Shaping a nanobody against a plasmid stabilization protein

Our target is a bacterial plasmid stabilization system protein. The site is a mostly helical surface, bordered by a strand and some loop residues.

The target sequence: MPQVIYTEESKQDLVRFANFLVANEAKEQARAVVTVILSHVKKLEEFPLIGRIYPIENKEFRELKIKYGSSGYVCLYSFDPMTDIVLVHAFRHQRELGYSAF

The starting nanobody: DVQLVESGGGLVQAGGSLRLSCAASGFTFGDSYMYWGRQAPGKGREWVSGINSNGRDTAYASSVKGRFTISRDNAKNTLYLQMNNLKPEDTALYYCARSRLNLEQVEIYSYWGQGTQVTVSS

Folding the sequences together gives this model.
Amino acid sequence: MPQVIYTEESKQDLVRFANFLVANEAKEQARAVVTVILSHVKKLEEFPLIGRIYPIENKEFRELKIKYGSSGYVCLYSFDPMTDIVLVHAFRHQRELGYSAF
Amino acid sequence: DVQLVESGGGLVQAGGSLRLSCAASGFTFGDSYMYWGRQAPGKGREWVSGINSNGRDTAYASSVKGRFTISRDNAKNTLYLQMNNLKPEDTALYYCARSRLNLEQVEIYSYWGQGTQVTVSS
């Protein structure tokens, strides 16, 4: 089964989402959002190609949409079938225009 | 060994400006997401602004957008908040913070400084 690995930039994106909620006294919602995101990303261990193709430069990336209540998040990842690795590069909130890592 | 030391607060008239600084040590500042928060008397904490490690992605609370500017100088390990057109409702203790995610425990933990007081008189 594919292994899911997170870059430091993708982890910082999750921290960014959580910090907004903690700063607004919603600490339990912050943990819940991160938990939901991680659980959706874990499905890539079975279905690594489920995300829509999102090419950047000469590389094939994919986007996985993650719905949470009235909010939504997007996971930018790549899959290498030679190594069986899903690499999570970044996250964004659905209202953001792009990825901070790019 | 993590230290965040805020400075630059003070008393200012409405419409005025202040620039806050946060000196960081004890961690790799240039790899860290950083944010400013504030807490007014008798109110909960409010997230104000955040900035990613390379400074290219900034975000602001709607109450300060257009008036406040976050920036960082990774060579000096310093985070800044330029505050313009200050209003009495901006009166608060302002603190800078660093947060990390532990994936195994799904825990967000934060470290913040003691803060610097900003008081805006009408």

Nothing here is measured: structures and outcomes alike are computed predictions. Residues are numbered sequentially along each chain, not by an antibody scheme.

At the start, CDR3 sets Leu101, Leu103, Val106 and Ile108 against largely nonpolar target residues. Tyr33 in CDR1 meets target Gln12 and Arg16, and framework Trp47 rests on target Asn19 and Ala23. We compare each mutant with the template, meaning the best design so far.

We begin with Ser53Lys in CDR2, and predicted binding is weaker. The serine hydrogen-bonds to target Glu9. Lysine might seem a natural partner for that acid, yet the mutant has no reliable pose, perhaps because the side chain is too long.

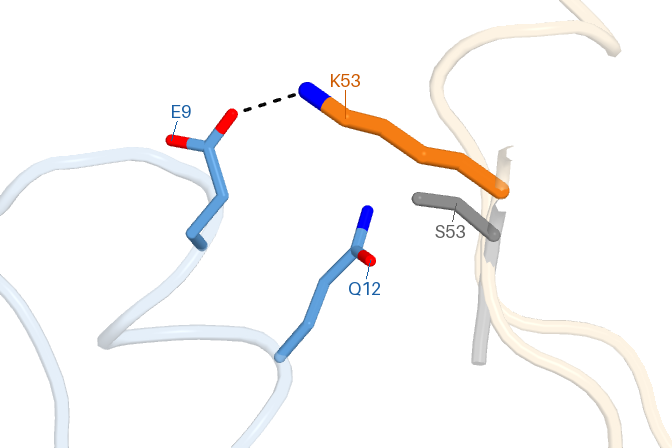
Ser53Lys beside target Glu9 and Gln12, with the old side chain gray, the new one orange and target residues blue. In every panel, a dashed line is a polar contact in that particular model; the text counts only contacts that most of the models share.

Arg56Tyr, Leu101Trp and Leu103Gln together make the modelled interaction much weaker. In the template, Arg56 only grazes target Phe102, while Leu101 lies on target Leu14 and Leu103 on target Tyr6, Lys11 and Leu38. The mutant cannot be placed with confidence. Added bulk and polarity on a greasy patch are plausible causes.

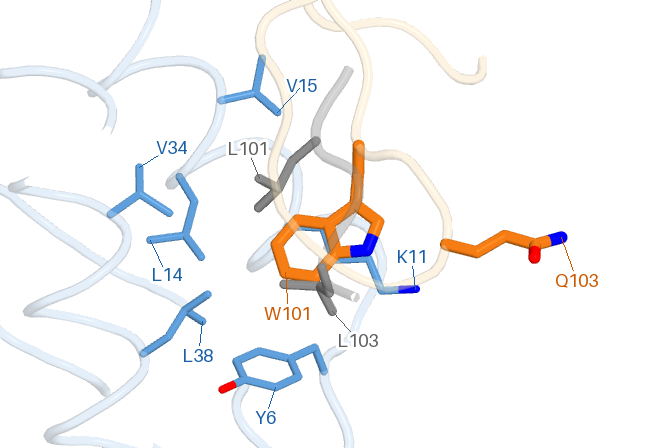
Leu101Trp and Leu103Gln near target Tyr6, Lys11, Leu14 and Leu38.

The combination of Tyr33Thr, Asp57Ser and Ser99Leu is expected to reduce affinity sharply. It removes the ring that leans on target Arg16 and alters light contacts, from Asp57 to target Arg16 and Ser100 and from Ser99 to target Val15 and Asn19. No dependable pose emerges, and we cannot separate the changes.

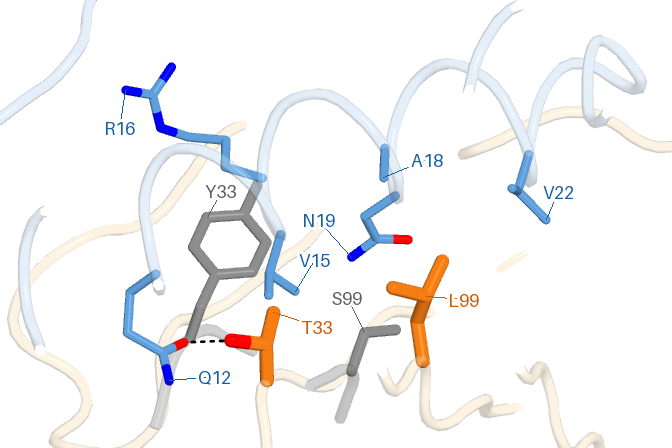
Tyr33Thr and Ser99Leu with target Gln12, Val15, Arg16 and Asn19.

With Leu103Ile, Val106Ile and Ile108Leu, predicted binding is about the same. Ile103 keeps target Lys11 and Leu38 but loses Tyr6. Ile106 still covers target Val34, Thr35 and Leu38, adding a backbone hydrogen bond to Arg31, and Leu108 stays on target Val15 and Ala18. Similar aliphatic shapes seem tolerated, but the template stays as it is.

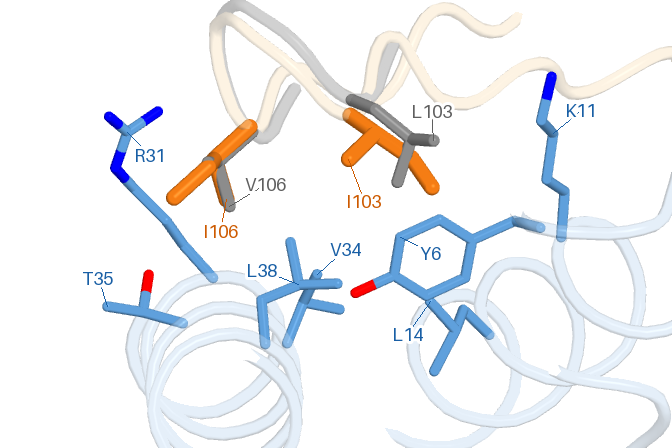
Val106Ile and Leu103Ile among target Tyr6, Lys11, Val34, Thr35 and Leu38.

A mutant carrying Ser99Tyr, Leu101Ile and Val106Ile is expected to be a far weaker binder. Its pose is uncertain. We have just seen Ile106 accommodated, so suspicion falls on the large ring near target Val15 and Asn19 or the altered branching against target Leu14, though neither is tested alone.

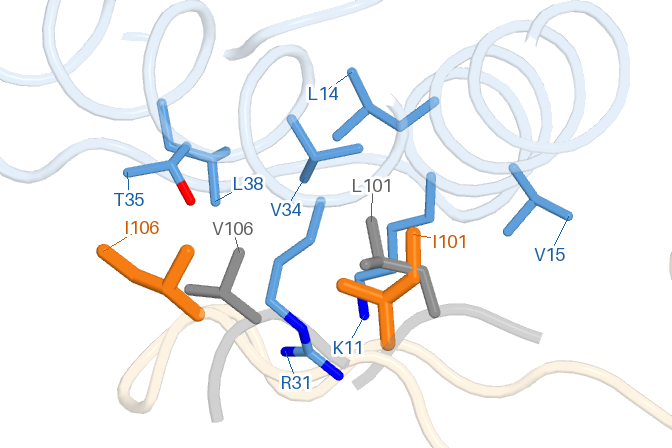
Val106Ile and Leu101Ile with target Leu14, Val34, Thr35 and Leu38.

Now take Leu101Arg alone: predicted binding is much weaker. The leucine's contact with target Leu14 gives way to a complex with no trustworthy arrangement. Burying a charge is costly, which probably makes arginine a poor match for this nonpolar spot.

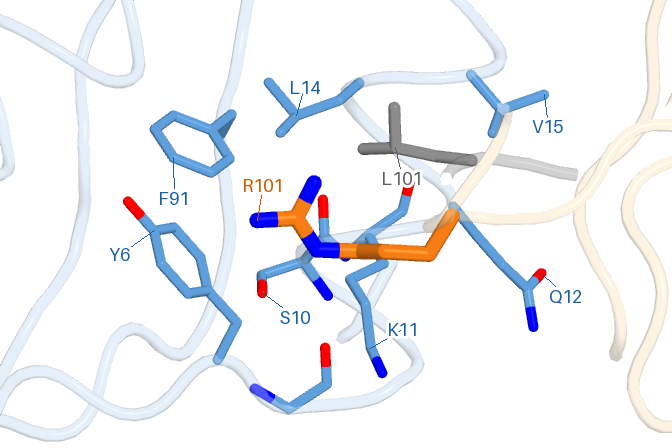
Leu101Arg, laid onto the template's pose, near target Lys11, Leu14 and Val15.

Tyr33Phe is expected to enhance affinity. The residue keeps its backbone hydrogen bond to target Gln12 and its contact with Arg16, and now also lies against Val15 and Asn19. That broader fit along the helix may outweigh losses elsewhere: binder Asp31's backbone bond to target Gln12, and binder Ile108's contact with target Ala18. This mutant becomes the template.

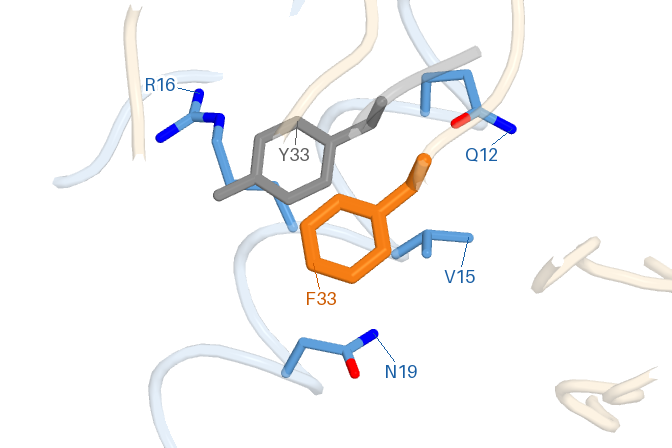
Tyr33Phe against target Gln12, Val15, Arg16 and Asn19.

With Leu103Ile on its own, the modelled interaction gets stronger. Isoleucine touches target Tyr6, Lys11 and Leu38 just as leucine does, so the local contacts do not explain it. Hydrogen bonds appear elsewhere, from binder Asp57 to target Ser100 and from the backbone of binder Gln105 to target Arg31. We carry Ile103 forward with Phe33.

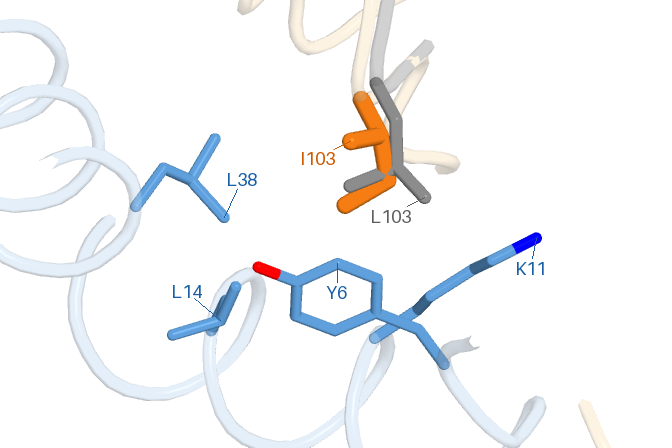
Leu103Ile with target Tyr6, Lys11, Leu14 and Leu38.

Next come Ser32His, Arg56Gln and Ile103Glu, and predicted binding is far weaker. Ser32 only brushes target Gln12, and Arg56 the target's tail, whereas Ile103 sits against target Tyr6, Lys11 and Leu38. The new acid is a reasonable suspect, but with no convincing pose we cannot apportion blame.

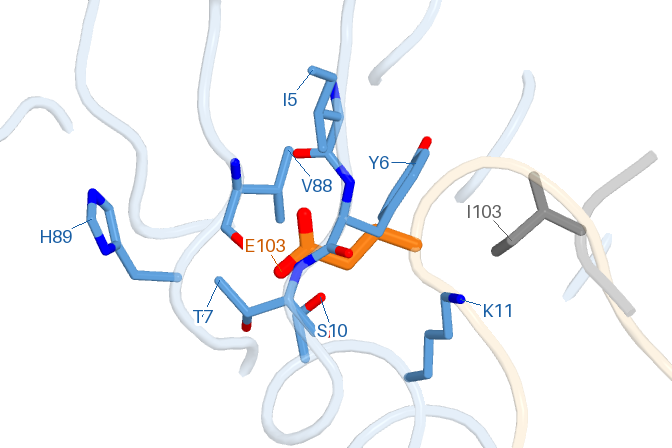
Ile103Glu, laid onto the template's pose, near target Tyr6, Thr7 and Lys11.

Ile103Glu by itself is expected to reduce affinity. Glutamate still touches target Tyr6 and Leu38 and even forms a salt bridge with Lys11, while binder Gln105 loses its bond to target Arg31. Apparently the ion pair does not repay the cost of putting a charge beside nonpolar groups. The drop is smaller than in the previous mutant, suggesting that the other changes there also matter.

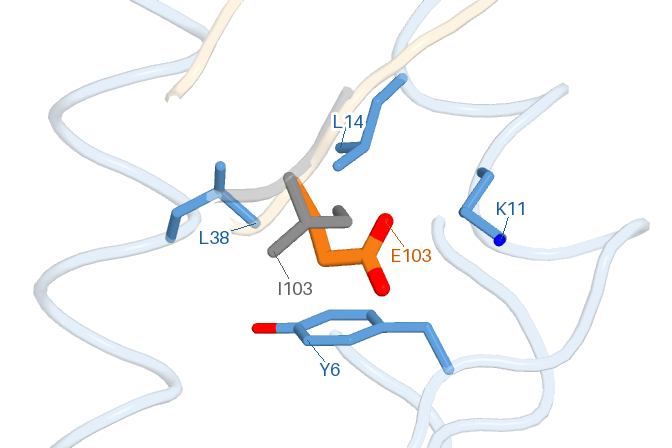
Ile103Glu beside target Tyr6, Lys11, Leu14 and Leu38.

When we combine Asp31Ser, Ser99Tyr and Val106Glu, the modelled interaction gets much weaker. Ser31 removes a like charge near target Glu9, and the new tyrosine meets target Val15 and hydrogen-bonds to Asn19. But Glu106 keeps only target Leu38, giving up Val34, Thr35 and a backbone bond to Arg31. In CDR2, Asp57 loses its salt bridge to target Arg16, and Asn54 its bond to target Ser100. Charge at position 106 is a likely contributor, though not isolated.

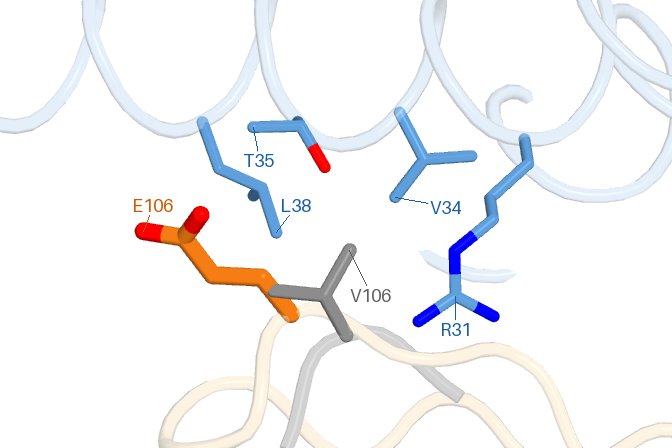
Val106Glu with target Arg31, Val34, Thr35 and Leu38.

For Phe33Thr, predicted binding is weaker. Threonine keeps the backbone bond to target Gln12 and adds packing and another hydrogen bond there, but no longer reaches Val15, Arg16 or Asn19. Binder Trp47 also loses its hydrogen bond to target Asn19. The ring's coverage seems worth more than the new polar contact.

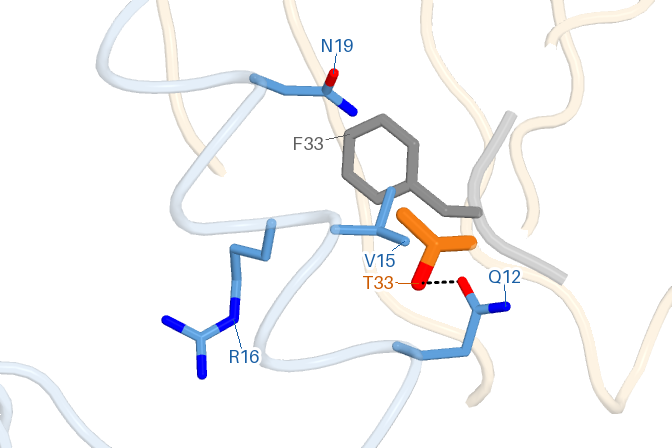
Phe33Thr alongside target Gln12, Val15, Arg16 and Asn19.

The Ser32His mutant is expected to be a weaker binder. Serine skims target Gln12, and histidine skims Glu8 as well, which explains little. Farther away, binder Asp57 loses its hydrogen bond to target Ser100.

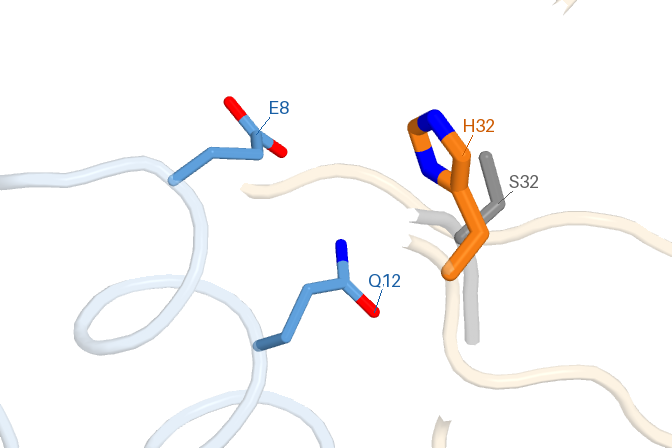
Ser32His near target Glu8 and Gln12.

Gln105Arg leaves predicted binding essentially unchanged. The backbone bond to target Arg31 fades to a glancing contact. Binder Asn54 loses its bond to target Ser100, while binder Leu101 gains target Lys11. Position 105 looks peripheral, and we keep glutamine.

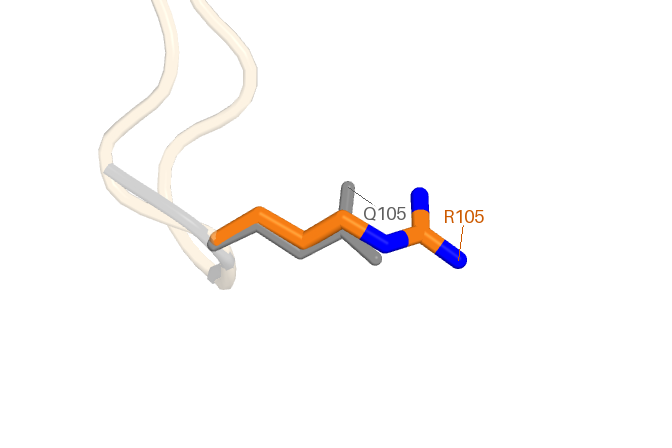
Gln105Arg, with no target residue close enough to be drawn.

With Phe33Val, the modelled interaction gets far weaker. Valine rests only on target Gln12, without the ring's contacts or the backbone hydrogen bond, and binder Trp47 and Asn54 lose their hydrogen bonds too. Valine is about threonine's size but has no hydroxyl to offer target Gln12, which may explain the larger drop.

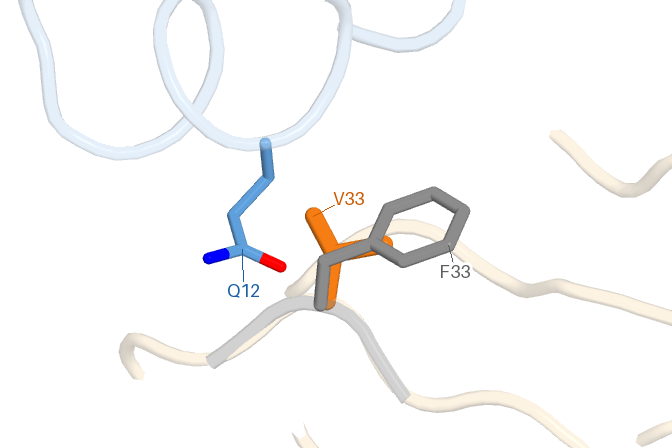
Phe33Val by target Gln12, with the template laid onto the mutant's pose.

Together, Phe33Tyr, Ser53Thr and Ser99Gln are expected to enhance affinity. Tyrosine retains phenylalanine's contacts. Ser53 has no steady partner in the template, whereas Thr53 hydrogen-bonds to target Glu9 and leans on Gln12. Ser99 hardly reaches target Val15 and Asn19, whereas Gln99 presses on the former and hydrogen-bonds to the latter. Elsewhere, binder Leu101 and Ile108 gain packing and binder Asp31 no longer crowds target Glu9, though binder Asp57 and Gln105 lose hydrogen bonds. The gain plausibly comes from positions 53 and 99, but no mutant isolates it. All three changes enter the template.

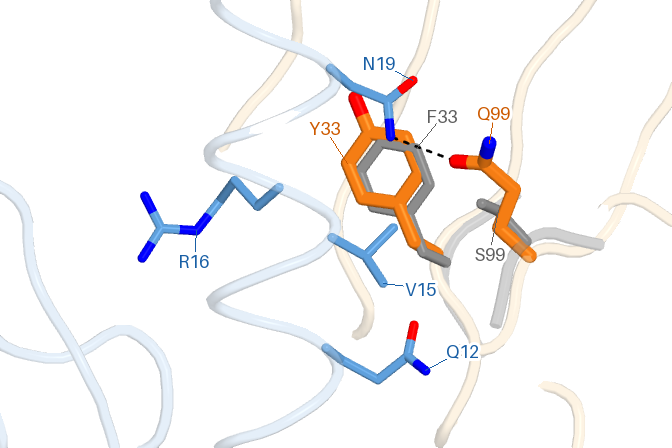
Phe33Tyr and Ser99Gln with target Gln12, Val15, Arg16 and Asn19.

Asn52Trp in CDR2 makes predicted binding much weaker. Asparagine lightly touches target Arg16 and Ser100, while tryptophan spreads over Gln12, Asp13, Arg16 and Ser100 and hydrogen-bonds to the last. Binder Tyr33 and Gln99 gain hydrogen bonds too. However, Tyr33 comes off target Arg16, Thr53 comes off target Gln12, and Trp47 loses its bond to target Asn19. The bulky ring seems to make its contacts at its neighbours' expense.

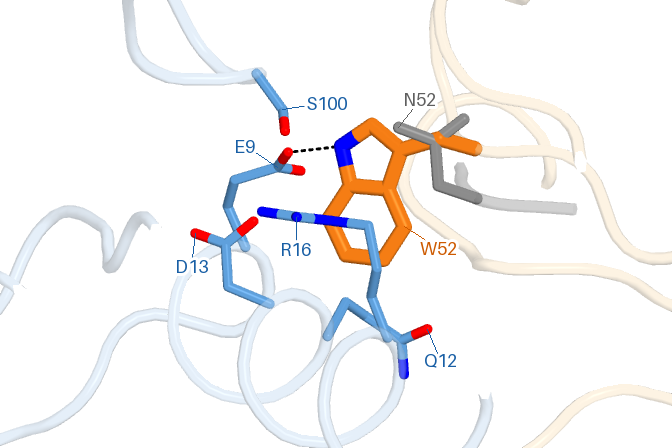
Asn52Trp among target Gln12, Asp13, Arg16 and Ser100.

The best design overall therefore carries Ser53Thr, Ser99Gln and Leu103Ile, with position 33 back at tyrosine. It is expected to be a much stronger binder than the start, and its interface is predicted with confidence.

Its sequence: DVQLVESGGGLVQAGGSLRLSCAASGFTFGDSYMYWGRQAPGKGREWVSGINTNGRDTAYASSVKGRFTISRDNAKNTLYLQMNNLKPEDTALYYCARQRLNIEQVEIYSYWGQGTQVTVSS

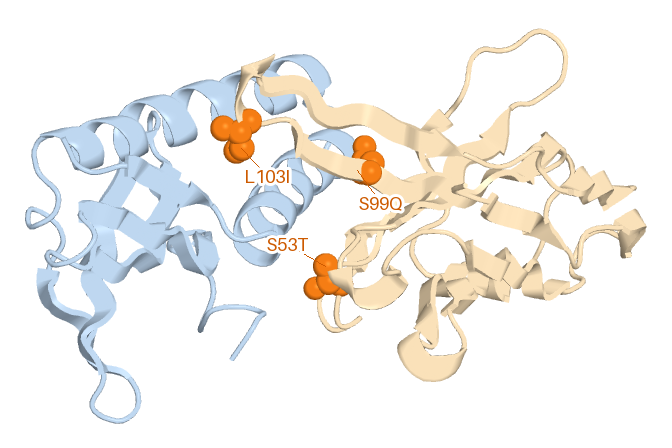
The final complex, with the target pale blue, the binder pale orange and side chains that differ from the start as orange spheres.

So what does this target want? The predictions favor aliphatic side chains in CDR3: Leu101 on target Lys11, Leu14 and Val34, Ile103 on target Tyr6, Lys11 and Leu38, Val106 on target Val34, Thr35 and Leu38, and Ile108 on target Val15. They favor an aromatic ring at binder position 33, spanning target Val15, Arg16 and Asn19, with binder Trp47 farther along that helix. Modest polar residues complete the fit: Thr53 to target Glu9, Gln99 to target Asn19, Asn54 to the backbone of target Ser100, and Asp57 to target Arg16.

On the binder, the predictions argue against charge at 101, 103 and probably 106, small side chains at 33, histidine at 32, lysine at 53 and tryptophan at 52. A new hydrogen bond or salt bridge appears to be a poor trade when it disturbs the nonpolar and aromatic packing around it.